# Shaping a minibinder for a DUF1462 family protein

The target is a DUF1462 family protein from Ignavibacteria.

Target sequence: MQSKIKLQIFGMPIAACDENKTWRAASNMVFRKITDKFGSIVECEYIELYSPESFSHSEVMKLLKENNEKPPYIFINNELVKSNGKLSERVIITEIEKVFLINTKGNT

Starting binder: NEEDEEEKRELLEQLTRLAIRRVRRRRASGSVSSEKAEFAEVFLEGFEKQVKEVPPSKLEQFKEYLRKFLKYFQ

The two are predicted to dock like this:
């Protein structure tokens, strides 16, 4: 049985809409490339920090409070894999491929 | 109007500060657990910072975020 992989990116709300890029727009660009490569087995979701969708993610709110890890936060299967800095599809693809490898080995 | 939008921002900032004061008061009186109060304070303090910088076109959406959080927190 093949499980879906959940990719979630948590980004700050748009503080200045006059920038040419927002975290949501950057995330959607990455999501398109992830979907092109992996198809529907990877479910992609952008979650705006401080929106109602973020309320159930108490670990993310703790990250904001501690301020050691800065957004955007990238979670794969409910685990933080990357924070702070650019959204790199190459890095995200590598992390997804690690999950496939772990899942395959776990059912030897 | 920009003046109307800045009045909305000021009101939302005031509502956020009142919510923070209420959470702190409930924490001090013991009517909410320290863990729950700390979570609410973290959220509301971060939210307050966002309200100061959010574009005017998003102020109504952020008012809705605050309202939904306060219902969730209760």

Nothing here has been tested in a laboratory: the structures and all changes in binding are computed predictions.

## Helices 2 and 3 of the binder

Problem: Is predicted binding gained or reduced with the binder mutations F47→H/K68→R?

Solution: Reduced. In the starting design, F47 on helix 2 packs against target Y50, and K68 on helix 3 against target P52. Histidine is more polar than phenylalanine and arginine bulkier than lysine, so either could disturb this packing. The mutant cannot be placed reliably on the target.

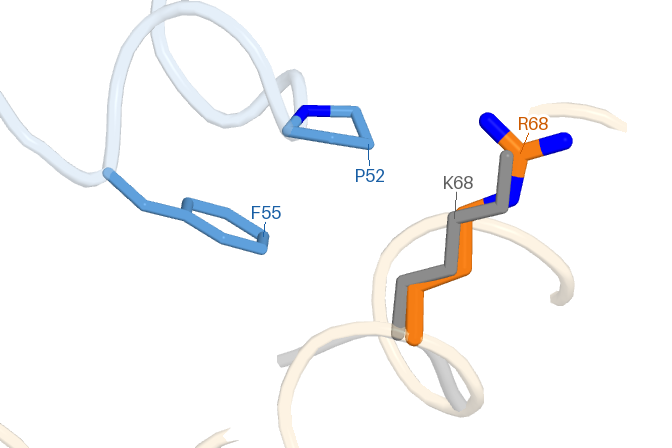
K68→R near target P52 and F55, overlaid on the earlier pose, with the old side chain gray, the new one orange and target residues blue. Throughout, dashed lines are the polar contacts of just the one model drawn; only those that persist from model to model count as bonds in the text.

Problem: Relative to the running best, would E38→N be expected to raise or lower binding?

Solution: Neither; binding would likely stay about the same. E38 on helix 2 rests against target K65, while asparagine finds no lasting contact. That touch seems to contribute little in this design, and E38 stays.

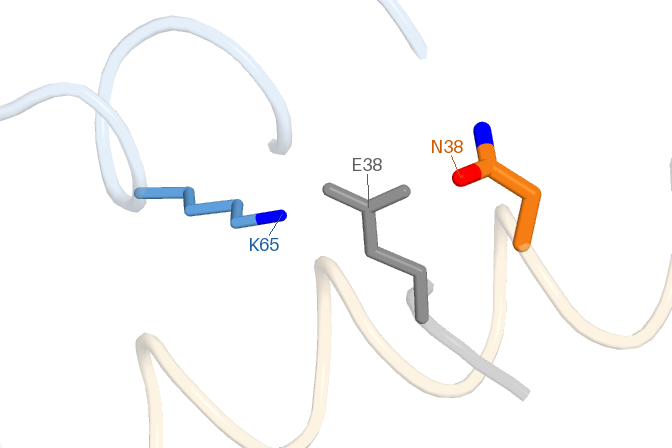
E38→N beside target K65.

Problem: Is the target predicted to be bound less tightly after F43→V?

Solution: Yes, less tightly. F43 on helix 2 lies against target Y50, F55 and M61, a largely hydrophobic patch. Valine is probably too short to cover it, and the mutant's placement becomes uncertain.

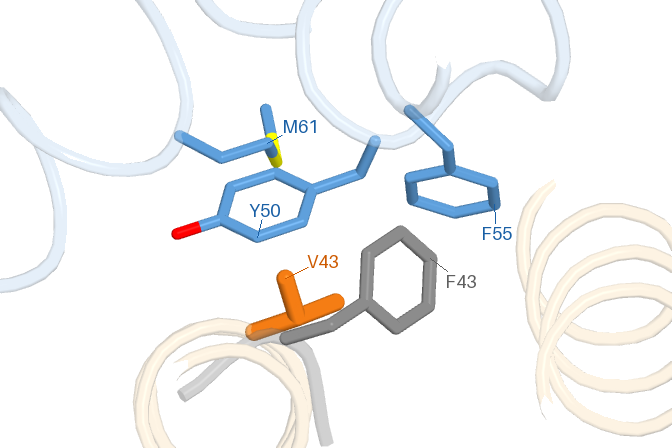
F43→V among target Y50, F55 and M61.

Problem: Is modelled binding gained or reduced with Q61→A/Y72→F, both on helix 3?

Solution: Reduced. Binder Q61 only grazes target E48, and Y72 packs against target F55. Both mutations remove polar groups, and no dependable pose emerges. The loss cannot be assigned to either alone.

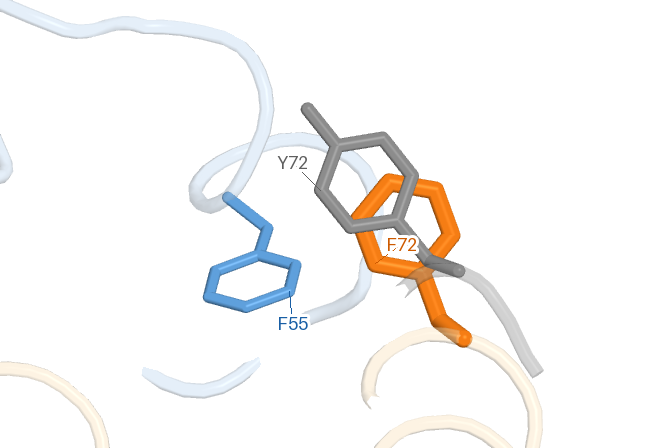
Y72→F beside target F55.

Problem: Would E38→V be expected to raise or lower binding?

Solution: Neither, most likely. Like asparagine, valine gives up the contact with target K65. A polar and a nonpolar replacement are both tolerated, which suggests that the starting design hardly relies on this side chain. The running best stands.

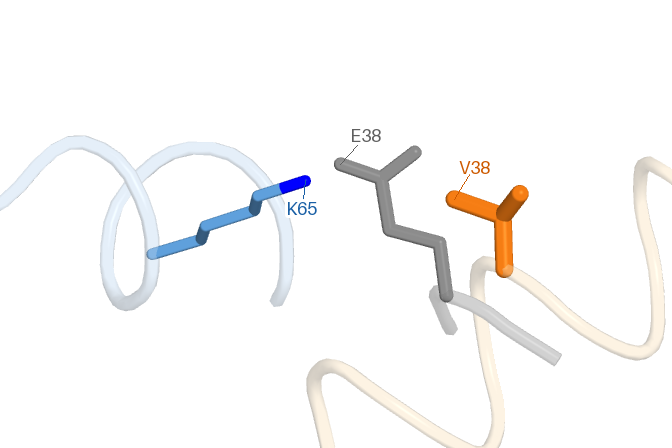
E38→V beside target K65.

Problem: Will the modelled grip on the target loosen after G46→K?

Solution: Yes, it loosens. G46 on helix 2 just brushes target Y50. Glycine lets a helix lie close to another surface, and a long, charged lysine may not fit in the gap. No convincing pose is found.

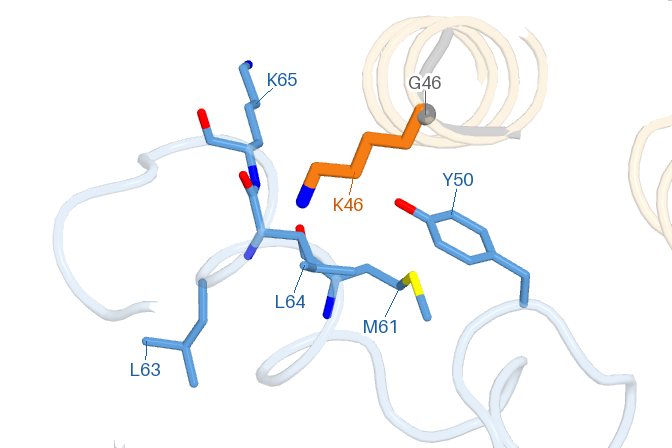
G46→K overlaid on the earlier pose, near target Y50, M61, L64 and K65.

## Helix 3 and its neighbors on helix 2

Problem: Is predicted binding gained or reduced with F73→M?

Solution: Gained, by a large margin. Neither side chain holds a steady contact with the target from this spot near the end of helix 3, so direct contacts do not explain the gain. Binder F39, however, now reaches target F55. Flexible methionine may let the helices settle differently. This mutant becomes the running best.

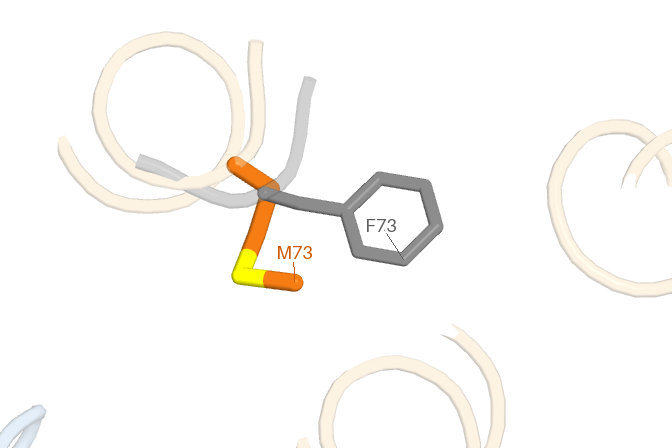
F73→M, with no target residue near enough to draw.

Problem: Relative to the new running best, would K58→R be expected to raise or lower binding?

Solution: Raise it, most likely. Both lysine and arginine form a salt bridge from helix 3 to target E48, but arginine's broad guanidinium group may pair better with the carboxylate. Binder E38 also gains a salt bridge to target K65. R58 is carried forward alongside M73.

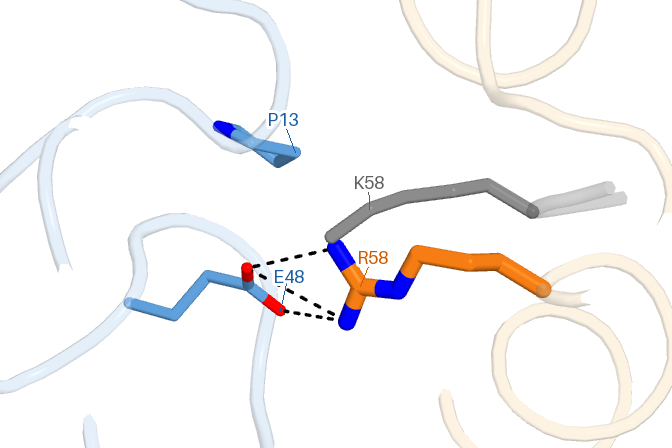
K58→R near target P13 and E48.

Problem: Is the target predicted to be held less tightly after G46→A/Y65→K?

Solution: Yes, far less tightly, and the pose becomes unreliable. Binder Y65 on helix 3 hydrogen-bonds to target E48 and packs against target Y50, S51 and P52. Lysine could complement the acid but has no ring to cover that surface. Alanine may also crowd target Y50, so either mutation could be responsible.

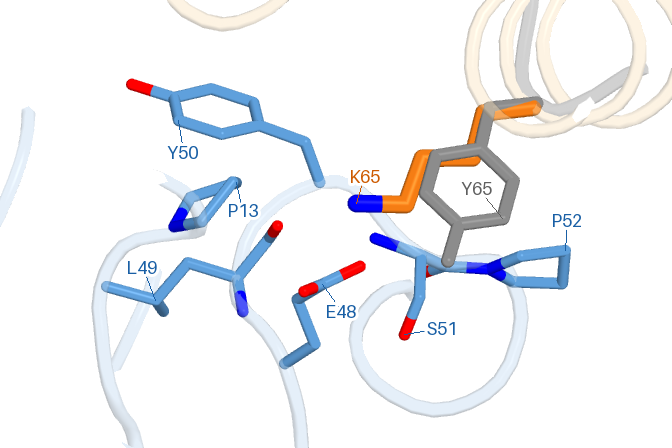
Y65→K overlaid on the earlier pose, near target E48, Y50, S51 and P52.

Problem: Is computed binding gained or reduced with F43→Y/K68→Y?

Solution: Reduced. Binder Y43 keeps the packing against target Y50, F55 and M61 and adds a hydrogen bond to the Y50 backbone. Binder Y68 still touches target P52 but loses the contact K68 has with target F55. That loss, or the cost of burying a hydroxyl, may outweigh the new bond.

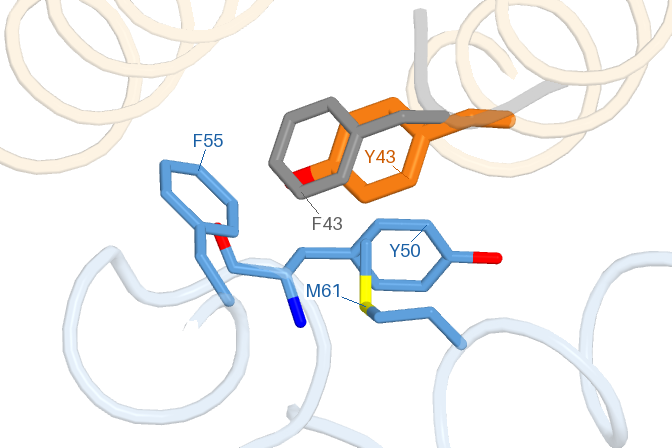
F43→Y among target Y50, F55 and M61.

## Along helix 2

Problem: Would V42→N be expected to raise or lower binding?

Solution: Lower it, most likely. Binder V42 packs against target K65, whereas asparagine scarcely reaches it. Much of a lysine side chain is hydrocarbon, which probably suits valine better than a polar amide.

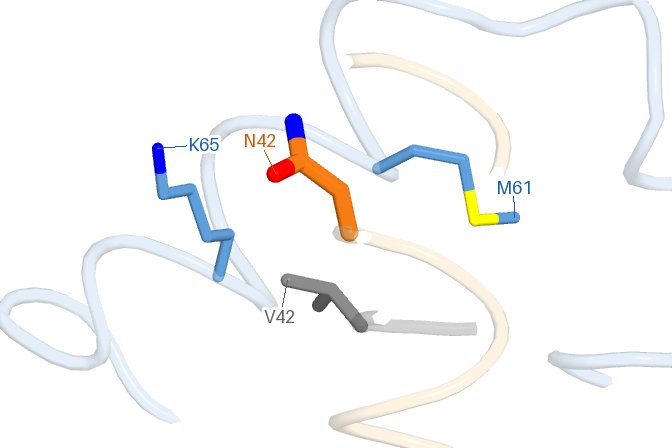
V42→N near target M61 and K65.

Problem: Will the target be bound less tightly in the model after E53→I?

Solution: No, about equally tightly. E53, at the end of helix 2, packs against target I14. Isoleucine looks like a natural partner but makes only a glancing contact, while binder P55 picks up I14. The changes may offset each other, and E53 stays.

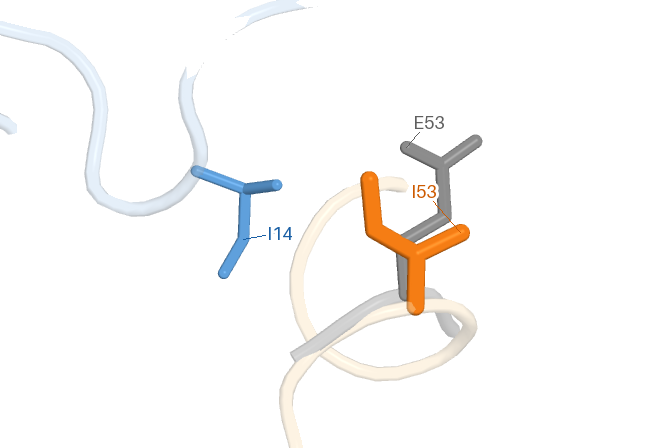
E53→I beside target I14.

Problem: Is predicted binding gained or reduced with G46→Y?

Solution: Greatly reduced. A bulky ring replaces the glycine that skims target Y50, and the binder has no trustworthy pose. Together with the lysine mutant, this suggests that there is little room here.

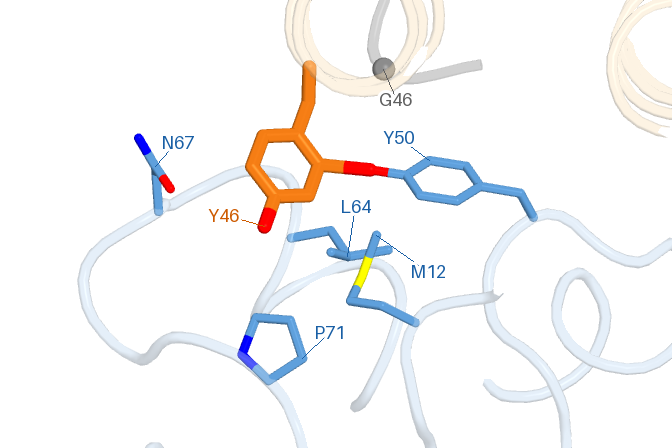
G46→Y near target M12, Y50, L64, N67 and P71.

Problem: Would Q50→E/Y72→F be expected to raise or lower binding?

Solution: Lower it, most likely. Binder Q50 on helix 2 packs against target P13 and Y50; glutamate trades P13 for M12 and brings a charge to a mostly nonpolar surface. Binder F72 still packs against target F55 but lacks the hydroxyl with which Y72 now bonds to its backbone. The salt bridge from binder E38 to target K65 also disappears. Either mutation could account for the loss.

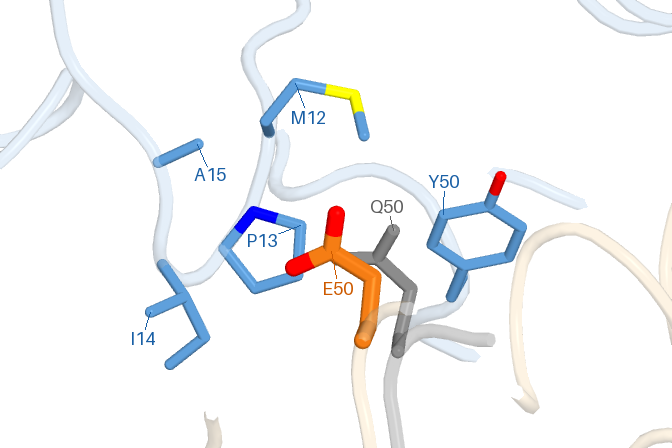
Q50→E near target M12, P13, I14, A15 and Y50.

## The face toward target E48, F55 and K65

Problem: Is the target predicted to be bound less tightly after F62→K/Y72→Q?

Solution: No, more tightly. On helix 3, K62 exchanges phenylalanine's packing against target P13 for a salt bridge to target E48. Q72 leaves target F55 and hydrogen-bonds to target S56.

The rest of the interface shifts too. Binder F39, A40 and V42 gain contacts with target K62, F55 and L64, respectively. Binder F47 and Y65 no longer pack against target Y50, and binder R58 releases target E48. The new polar pairings plausibly help, though neither mutation is tested alone. Both join the running best.

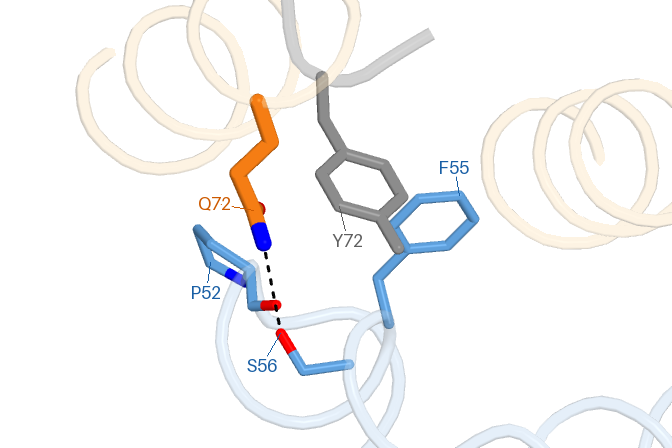
Y72→Q near target P52, F55 and S56.

Problem: Is modelled binding gained or reduced with K36→E/F43→E?

Solution: Sharply reduced, with no credible pose. On helix 2, K36 lies against target F55, and F43 against target Y50, S51 and F55. Acids probably suit this aromatic surface poorly. That fits the earlier valine result at position 43, although K36→E may contribute.

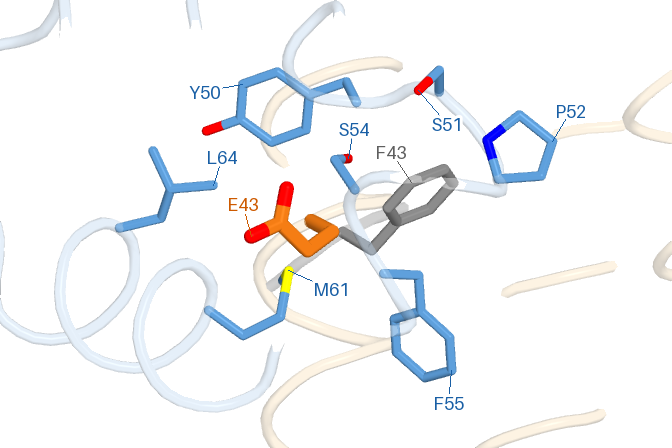
F43→E overlaid on the earlier pose, near target Y50, S51, F55 and M61.

Problem: Relative to the running best, would E38→D be expected to raise or lower binding?

Solution: Lower it, and probably by a lot. Aspartate keeps the salt bridge to target K65 and packs against it too, while binder Q50 loses its contact with target Y50. These contacts do not readily explain so large a drop. The shorter acid may pull helix 2 out of place to reach its partner. The tolerated asparagine and valine belong to an earlier design without this bridge.

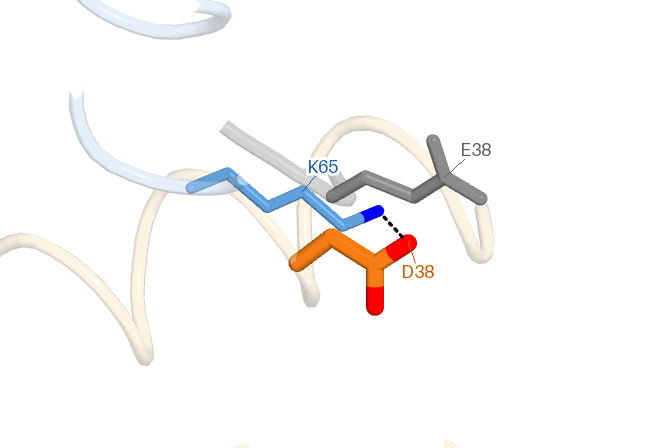
E38→D beside target K65.

Problem: Will predicted binding be weaker after F39→M/F47→E?

Solution: Yes, much weaker, and the binder's position is uncertain. Binder F39 on helix 2 spreads across target F55, S58, M61 and K62, which methionine may cover less well. Binder F47 now hardly meets target Y50, but a charge there could disrupt the binder's own packing. The two effects cannot be separated.

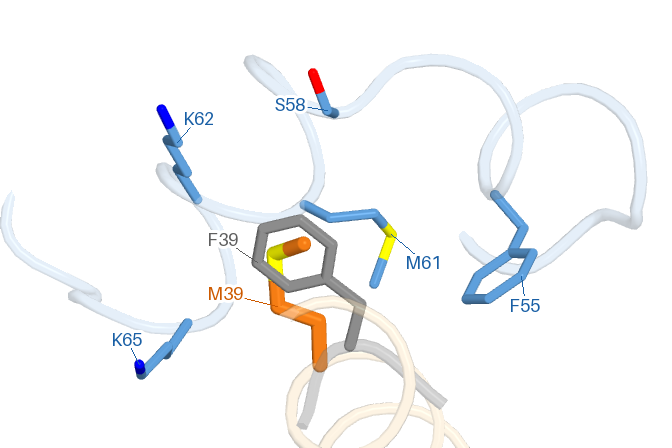
F39→M overlaid on the earlier pose, near target F55, S58, M61, K62 and K65.

Problem: Is predicted binding gained or reduced with Q50→M/Y65→I?

Solution: Greatly reduced. Binder M50 preserves glutamine's contacts with target P13 and Y50. Binder I65 keeps only target P52, losing tyrosine's hydrogen bond to target E48 and its packing against E48 and S51. This points toward the missing tyrosine, though no single mutant confirms it.

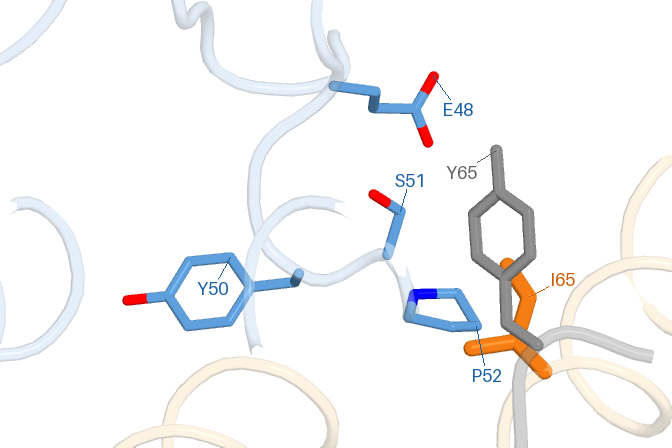
Y65→I near target E48, Y50, S51 and P52.

## The whole interface

The best design overall carries K58→R/F62→K/Y72→Q/F73→M. It is predicted to bind far better than the starting design, and its interface is modelled with confidence.

Final binder: NEEDEEEKRELLEQLTRLAIRRVRRRRASGSVSSEKAEFAEVFLEGFEKQVKEVPPSRLEQKKEYLRKFLKQMQ

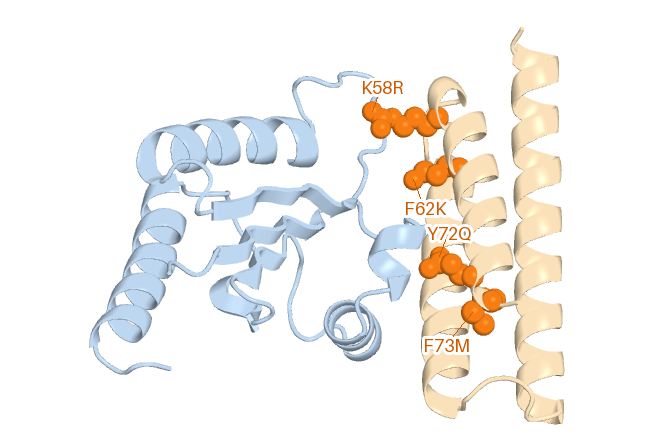
The final complex, with the target pale blue, the binder pale orange and the side chains that differ from the start as orange spheres.

The predictions favor hydrophobic cover for the target surface around Y50, F55 and M61. Binder F39 and F43 supply aromatic rings, and V42 adds a compact nonpolar side chain against target M61, L64 and K65. Binder K36, A40, F69 and, in the final model, M73 also gather around target F55. Glycine is favored at binder position 46, apparently for lack of space.

Around this patch, the predictions favor matched polar partners. Binder K62 forms a salt bridge with target E48, R58 now with target E19, and E38 with target K65. Binder Q72 hydrogen-bonds to target S56, and Y65 combines a hydrogen bond to target E48 with packing against target S51 and P52.

The models argue against a small side chain at binder position 43, bulk at 46, a polar amide at 42 and a shortened acid at 38. Replacing F39, F47, Q50 or Y65, or putting an acid at 43, also looks unfavorable, though that evidence comes only from paired mutations.